The target was a DUF4189 domain-containing protein from Mycobacteriaceae. Its site combined strands rich in aromatic side chains, two neighboring loops and an asparagine at the end of a helix.

Target sequence: MSIKRLATQVAGGMGMAAAMAAFTVVPAHAEDTWVAIYYSRTSTVGNTAYGYANNVPTREAAEAAANDKCVYNGGTECKMAAVRKNGCAALAVLWSSNGRWHGGTGATIEEAEQDALAQNNGGSIFIEKCST

Starting minibinder, 90 residues: SNLTVKEVLELIFKVPLKNNLSDDQAMAVLLLLELVLAKAEGYSAADLRKVIKRIKGKAPDEEVKKLMEIFPKELKPILDEVYEEIKAVN

Here is the predicted structure of the unmutated complex.
Amino acid sequence: MSIKRLATQVAGGMGMAAAMAAFTVVPAHAEDTWVAIYYSRTSTVGNTAYGYANNVPTREAAEAAANDKCVYNGGTECKMAAVRKNGCAALAVLWSSNGRWHGGTGATIEEAEQDALAQNNGGSIFIEKCST
Amino acid sequence: SNLTVKEVLELIFKVPLKNNLSDDQAMAVLLLLELVLAKAEGYSAADLRKVIKRIKGKAPDEEVKKLMEIFPKELKPILDEVYEEIKAVN
Repeated sequence: MSIKRLATQVAGGMGMAAAMAAFTVVPAHAEDTWVAIYYSRTSTVGNTAYGYANNVPTREAAEAAANDKCVYNGGTECKMAAVRKNGCAALAVLWSSNGRWHGGTGATIEEAEQDALAQNNGGSIFIEKCST
Repeated sequence: SNLTVKEVLELIFKVPLKNNLSDDQAMAVLLLLELVLAKAEGYSAADLRKVIKRIKGKAPDEEVKKLMEIFPKELKPILDEVYEEIKAVN
């Protein structure tokens, strides 16, 4: 007399998830783009420069490229002026030897300009760039 | 030049830099603004020469002269002086 063991085989549910998994791979950041502006201004004449990057897939890459460009252009104290995802950045500058400056951002160029001027309490827009 | 520092600052404030300038052209304009201001403030010839050398690294002299056209015409006397100084640097 032999003991029969009932083998229980649990089949998983229908593989709708498996079939649909192939449709979920969409690169998330392929549509996001970043703009960054870096600026260097010191009281020492000849140290002024800027750099920017736009249409770059990550914030970190945009910041690094803009900073590297500012340094390449001769900036000795390059600092971030503005960074924005899927929008525009602008830089407001007061044109004096120790003049203040500030970046601004917005969904449009006009919004970025107004933001920069408001945060700088005036001045002139020097550079404006967008990411699309 | 008859322009005071205050008058230069007021005129530079009006420079419209929203145009599609190349990166080198925008740097040349930024350096021109610095140069005009430094000259109006009475900086030394050696200091001005440092800025001029950077301008020449971004654009040939004839392009710099064309870029000066975006500046208000009231700045023409100081821009003419600056341009002669730019041409004099090797």

The binder's second helix lay across the site, with its first helix beside target Trp95 and its third beside target Gly46 and Asn73. Each round edited the current lead, the best design up to that point. All structures and binding effects here were predicted by computer, not measured.

## Round 1: position 33

Leu33→Gln was predicted to destabilize the complex. The leucine, in helix 2, had rested against target Trp95, whereas glutamine only grazed Trp95 and Phe126. Weaker packing probably explained the cost in this setting, and the starting design stayed.

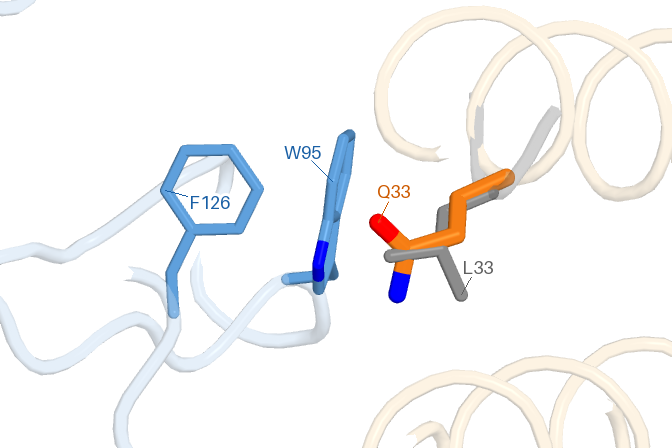
Leu33→Gln beside target Trp95 and Phe126, with the old side chain gray, the new one orange and target residues blue. Dashes in these pictures mark polar contacts in a single prediction; a bond that most other predictions lack is treated as absent in the text.

## Round 2: position 58

Lys58→Phe was computed to be favorable and entered the current lead. This helix 3 position traded a hydrogen bond to target Asn73 for packing against the same residue. An aromatic ring can lie against a flat amide, which may have suited this polar spot.

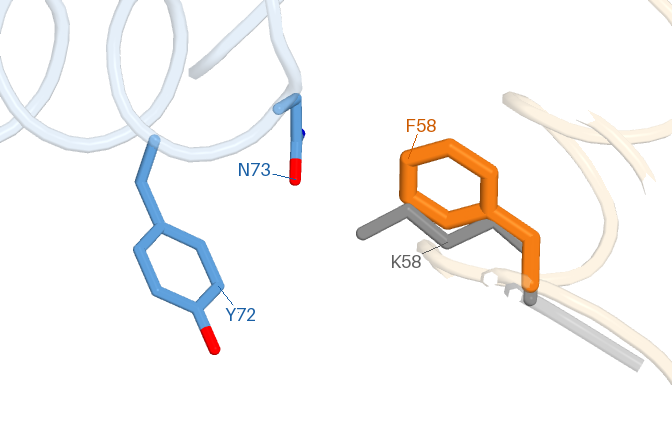
Lys58→Phe with target Tyr72 and Asn73.

## Round 3: position 27

Met27→Trp was predicted to be severely damaging. From helix 2, methionine had nestled against target Ala49, Tyr50 and Asn73. The variant could not be placed reliably, perhaps because a rigid indole did not fit where a flexible chain had.

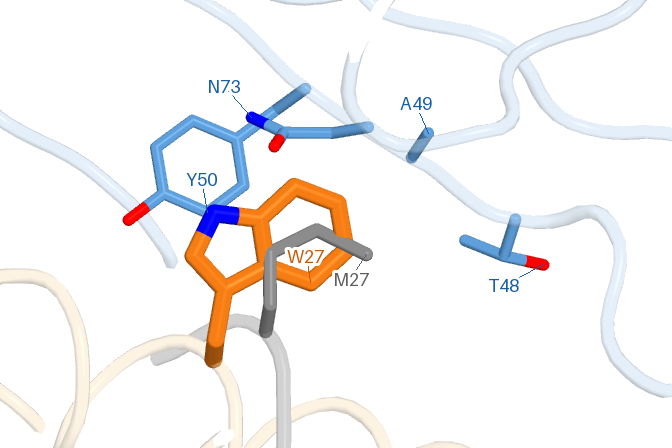
Met27→Trp with target Thr48, Ala49, Tyr50 and Asn73.

## Round 4: position 51

The prediction for Val51→Asn was strongly unfavorable, with no dependable binding arrangement. This helix 3 valine had only brushed target Val45 and Gly46, so its contacts did not explain so large a loss.

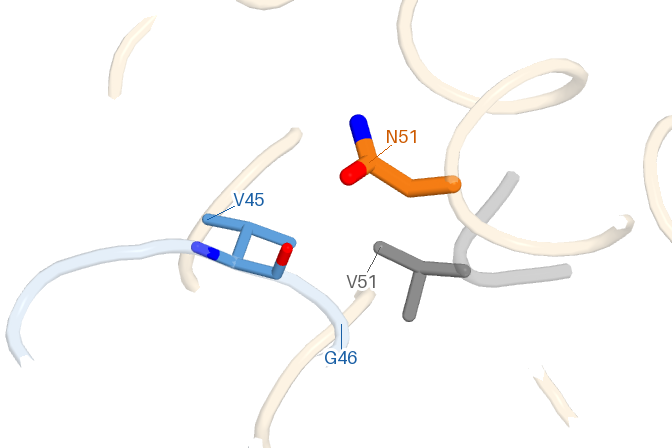
Val51→Asn near target Val45 and Gly46.

## Round 5: position 23

Asp23→Pro was predicted to destabilize the complex greatly. Early in helix 2, aspartate had hydrogen-bonded to target Tyr50 and leaned on Tyr52. Proline lacks that polar side chain and constrains the backbone. Either could have mattered, but the variant's placement was too uncertain to tell.

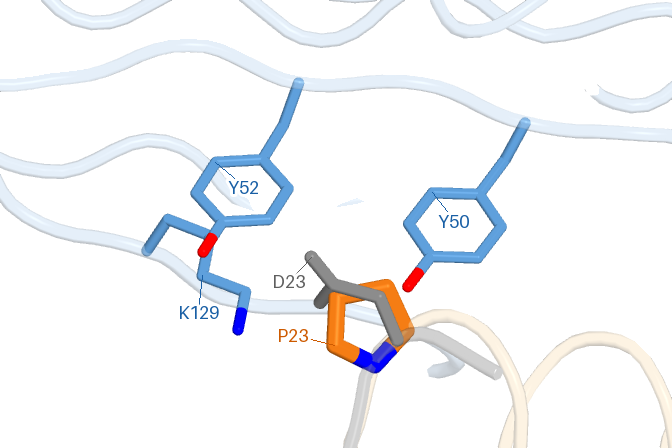
Asp23→Pro, overlaid on the earlier design's pose, with target Tyr50, Tyr52 and Lys129.

## Round 6: position 34

Glu34→Thr was computed to be highly unfavorable. Glutamate had reached from helix 2 to touch target Val45 and hydrogen-bond with Thr48 and the Gly46 backbone. No convincing complex emerged with threonine, which was plausibly too short to reach that loop.

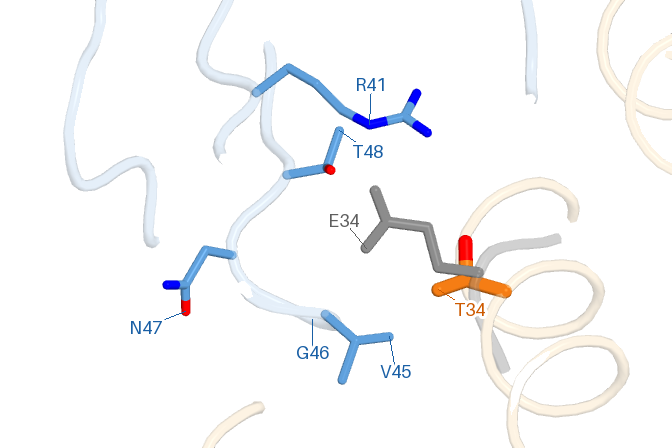
Glu34→Thr, overlaid on the earlier design's pose, with target Arg41, Val45, Gly46 and Thr48.

## Round 7: position 41

Glu41→Arg was predicted to be very damaging and left the binder's placement unresolved. The helix 2 glutamate had scarcely met target Ser97, so direct contacts offered little explanation. The current lead still carried only Lys58→Phe.

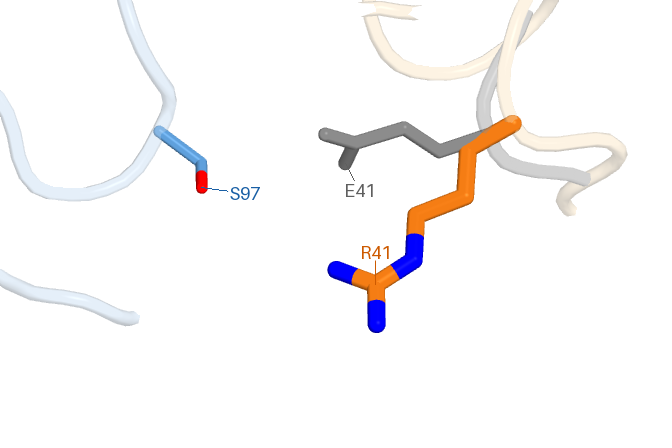
Glu41→Arg, overlaid on the earlier design's pose, near target Ser97.

## Round 8: positions 13 and 33

Phe13→Asp + Leu33→Gln was predicted to stabilize the complex, and both edits were carried forward. In helix 1, phenylalanine had lain against target Leu94 and Gly123. Aspartate touched target Leu94 and Trp95, kept a backbone hydrogen bond to Ser124, and added bonds to the Trp95 and Ser96 backbone and the Ser96 side chain. Binder Gln33 now packed against target Trp95, as did binder Glu34 and Leu37.

A carboxylate suits a loop offering backbone amides and a hydroxyl. That was a plausible source of the gain, but Phe13→Asp was never tried alone, so the credit belonged to the pair.

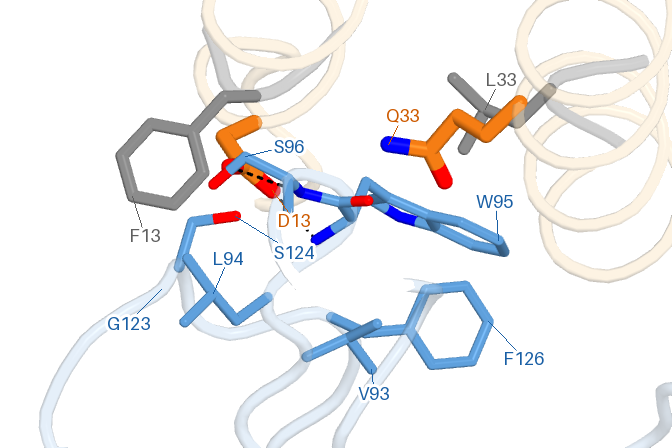
Phe13→Asp + Leu33→Gln with target Leu94, Trp95, Ser96, Ser124 and Phe126.

## Round 9: positions 27 and 38

Together, Met27→Tyr + Ala38→Gln were computed to be strongly unfavorable. Tyrosine kept methionine's partners and added a hydrogen bond to the target Tyr50 backbone, while binder position 38 remained marginal. However, binder Ala26 lost target Tyr50, and binder Leu30 lost target Tyr39 and Ala49. The added bulk may have unseated helix 2, though neither edit was isolated.

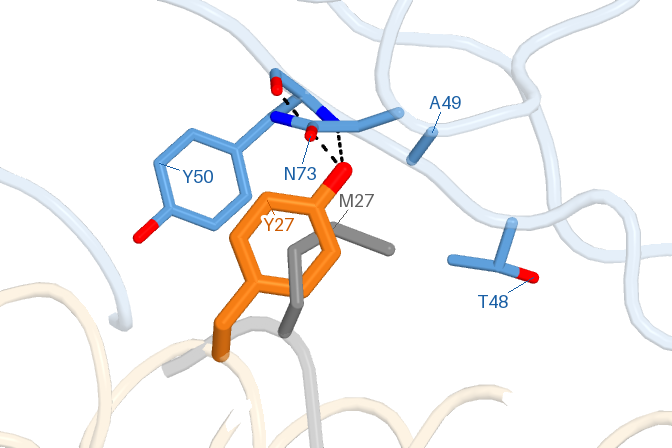
Met27→Tyr with target Thr48, Ala49, Tyr50 and Asn73.

## Round 10: positions 13 and 33

Asp13→Phe + Gln33→Trp was predicted to destabilize the complex severely. Both rings met target Trp95, but the hydrogen bonds from binder position 13 vanished, as did the salt bridge between binder Glu34 and target Arg41. Aromatic packing apparently could not replace that polar network.

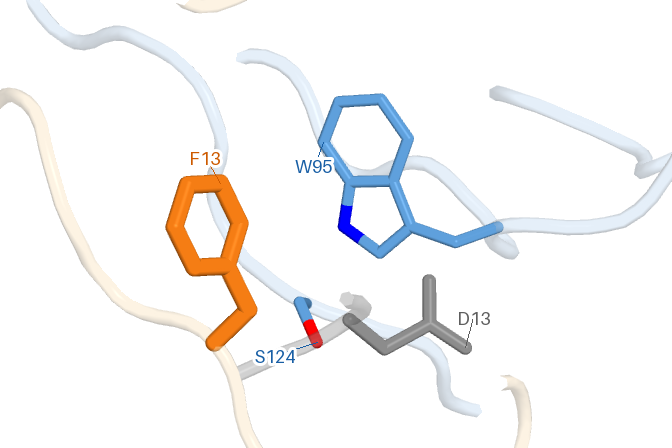
Asp13→Phe, with the old binder laid onto the new pose, beside target Trp95 and Ser124.

## Round 11: position 17

Leu17→Tyr was predicted to be tolerated, with no clear gain, and was not kept. This binder loop residue retained target Phe126 and also reached Ile127, suggesting room for a ring but little reward for one.

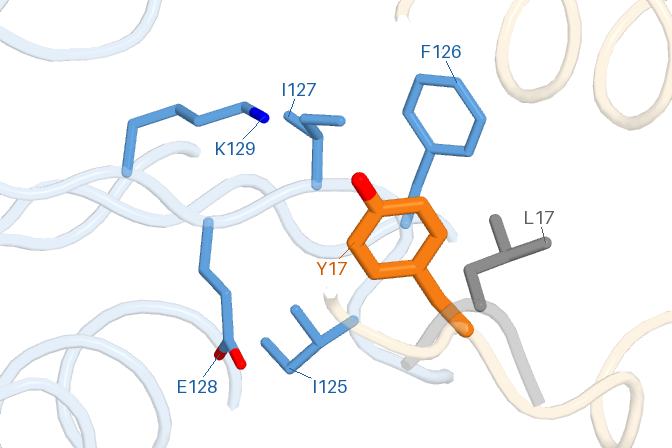
Leu17→Tyr along target Ile125 through Lys129.

## Round 12: position 54

A large destabilization was predicted for Arg54→Thr. From helix 3, arginine had hydrogen-bonded to the backbone of target Gly46, Thr48 and Asn73, while threonine made no lasting contact. Arginine's length and multiple donors probably let it bridge carbonyls on the target's loop and helix.

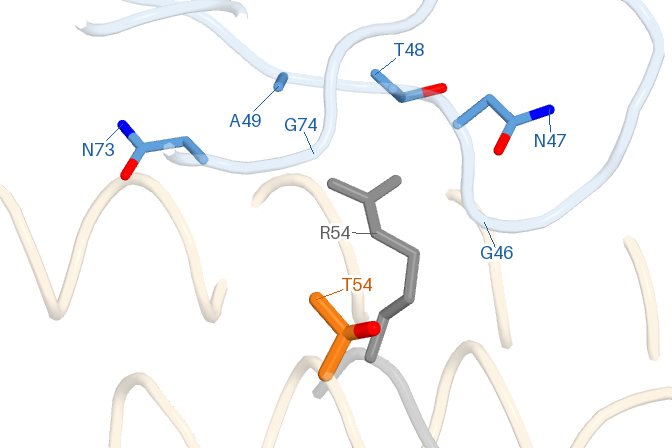
Arg54→Thr with target Gly46, Thr48, Asn73 and Gly74.

## Round 13: position 13

Asp13→Glu was computed to be about neutral, so aspartate stayed. Glutamate kept the hydrogen bond to the target Trp95 backbone and exchanged those with Ser96 for further bonding to Ser124. Either acid seemed able to find partners here.

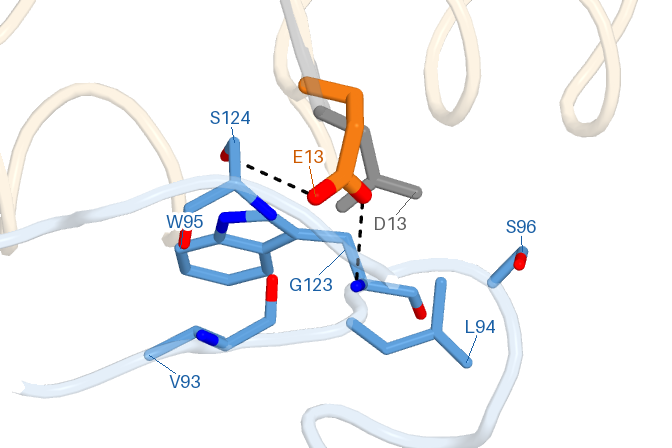
Asp13→Glu with target Leu94, Trp95, Ser96, Gly123 and Ser124.

## Round 14: position 10

Glu10→Tyr left predicted stability essentially unchanged and was not adopted. The helix 1 glutamate had only skimmed target Ser96, and tyrosine found no consistent partner, as might be expected at the rim of an interface.

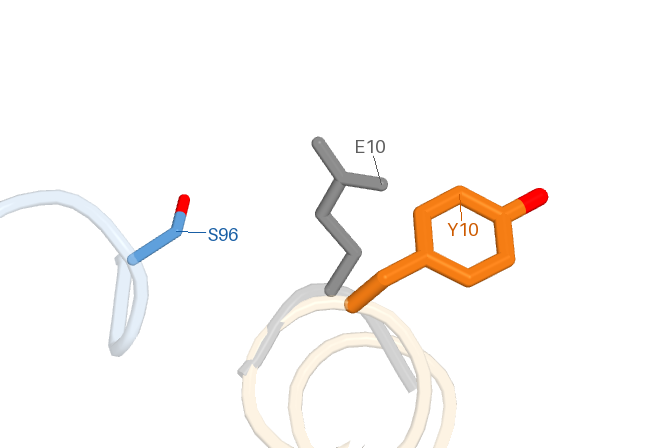
Glu10→Tyr near target Ser96.

## Round 15: position 58

Phe58→Ser was predicted to be highly damaging. Serine lost the ring's packing against target Asn73, and binder Glu34 also lost several contacts. Together with the earlier lysine comparison, this suggested that reaching target Asn73 mattered and that a broad ring served best of the three.

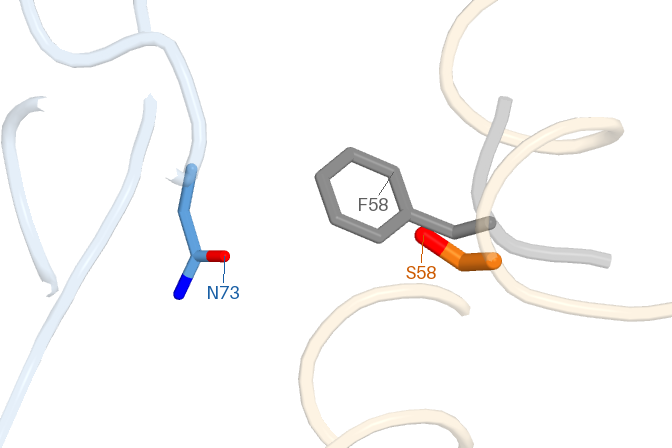
Phe58→Ser beside target Asn73.

## Round 16: position 34

Glu34→His was predicted to be tolerated, leaving the current lead as it was. Histidine gave up glutamate's hydrogen bonds and its salt bridge to target Arg41, but settled against target Gly46, Thr48 and Trp95. Given threonine's result in an earlier lead, filling this space seemed more important than charge.

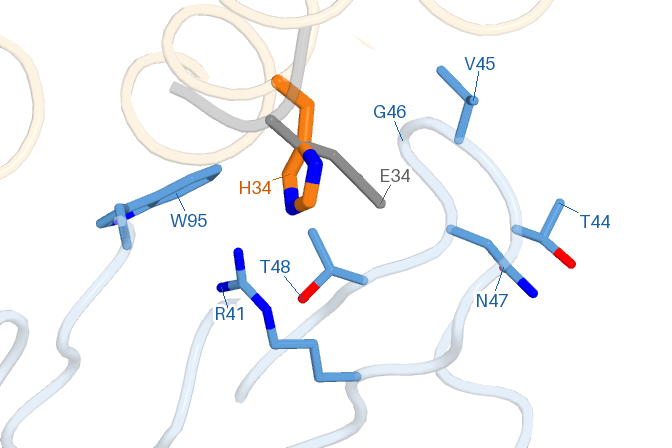
Glu34→His with target Arg41, Gly46, Thr48 and Trp95.

## Round 17: position 31

Leu31→His was computed to be unfavorable. The helix 2 leucine had made only glancing contact with target Thr48. Histidine pressed against target Gly46, while binder Arg54 lost its bonds to the target Thr48 and Asn73 backbone. The new contact may have disturbed a more valuable neighbor.

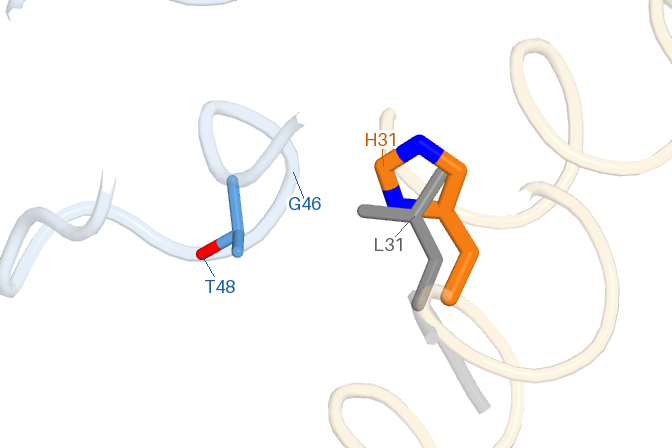
Leu31→His with target Gly46 and Thr48.

## Round 18: position 9

Leu9→Gly was predicted to be advantageous and was kept. The helix 1 leucine had rested on target Ser96, whereas glycine hardly reached Trp95 or Ser96. Binder Glu10, Leu17 and Lys18 gained packing against target Ser96, Ile127 and Phe126, respectively. Glycine usually costs helix stability, but removing bulk here may have let the neighboring residues settle closer.

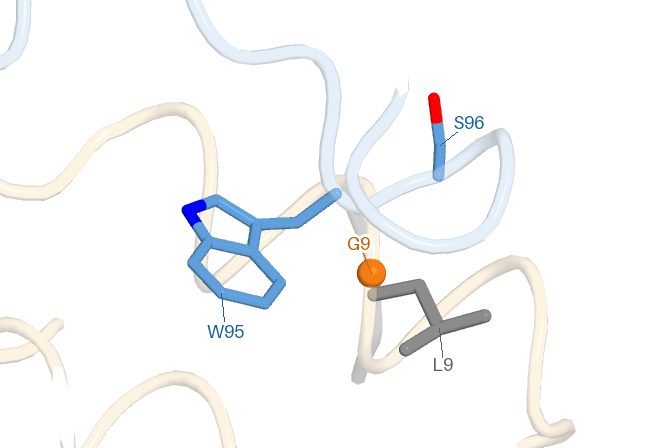
Leu9→Gly beside target Trp95 and Ser96.

The best design overall carried Leu9→Gly + Phe13→Asp + Leu33→Gln + Lys58→Phe. It was computed to be far more favorable than the start, with a confidently modelled interface.

Final sequence: SNLTVKEVGELIDKVPLKNNLSDDQAMAVLLLQELVLAKAEGYSAADLRKVIKRIKGFAPDEEVKKLMEIFPKELKPILDEVYEEIKAVN

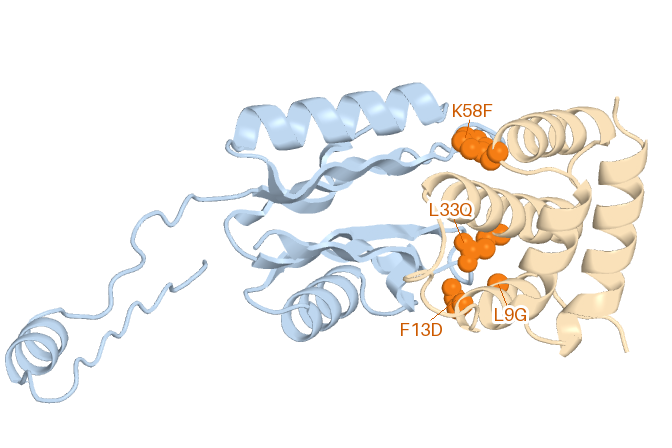
The whole final complex, with the target pale blue, the binder pale orange and side chains that differ from the start as orange spheres.

For this target, the predictions favored a closely fitted central helix flanked by side chains that bonded to the target's backbone. At the center, flexible binder Met27 met target Ala49, Tyr50 and Asn73, while binder Leu30, never varied, lay among the target's aromatics. Binder position 34 needed the reach of glutamate or histidine. On the flanks, the preferred binder residues were an acid at 13, alongside Gln33, for the target's Trp95 loop, arginine at 54 for backbone carbonyls, and phenylalanine at 58 against target Asn73. Glycine was favored over leucine at binder position 9, and positions 10 and 17 accepted tyrosine without benefit.

On the binder, the predictions argued against large rings at 27, the Phe13 and Trp33 pairing, short side chains at 34, 54 or 58, proline at 23 and histidine at 31. They also favored keeping Glu41 and Val51, whose sparse contact with the target did not make them safe to edit.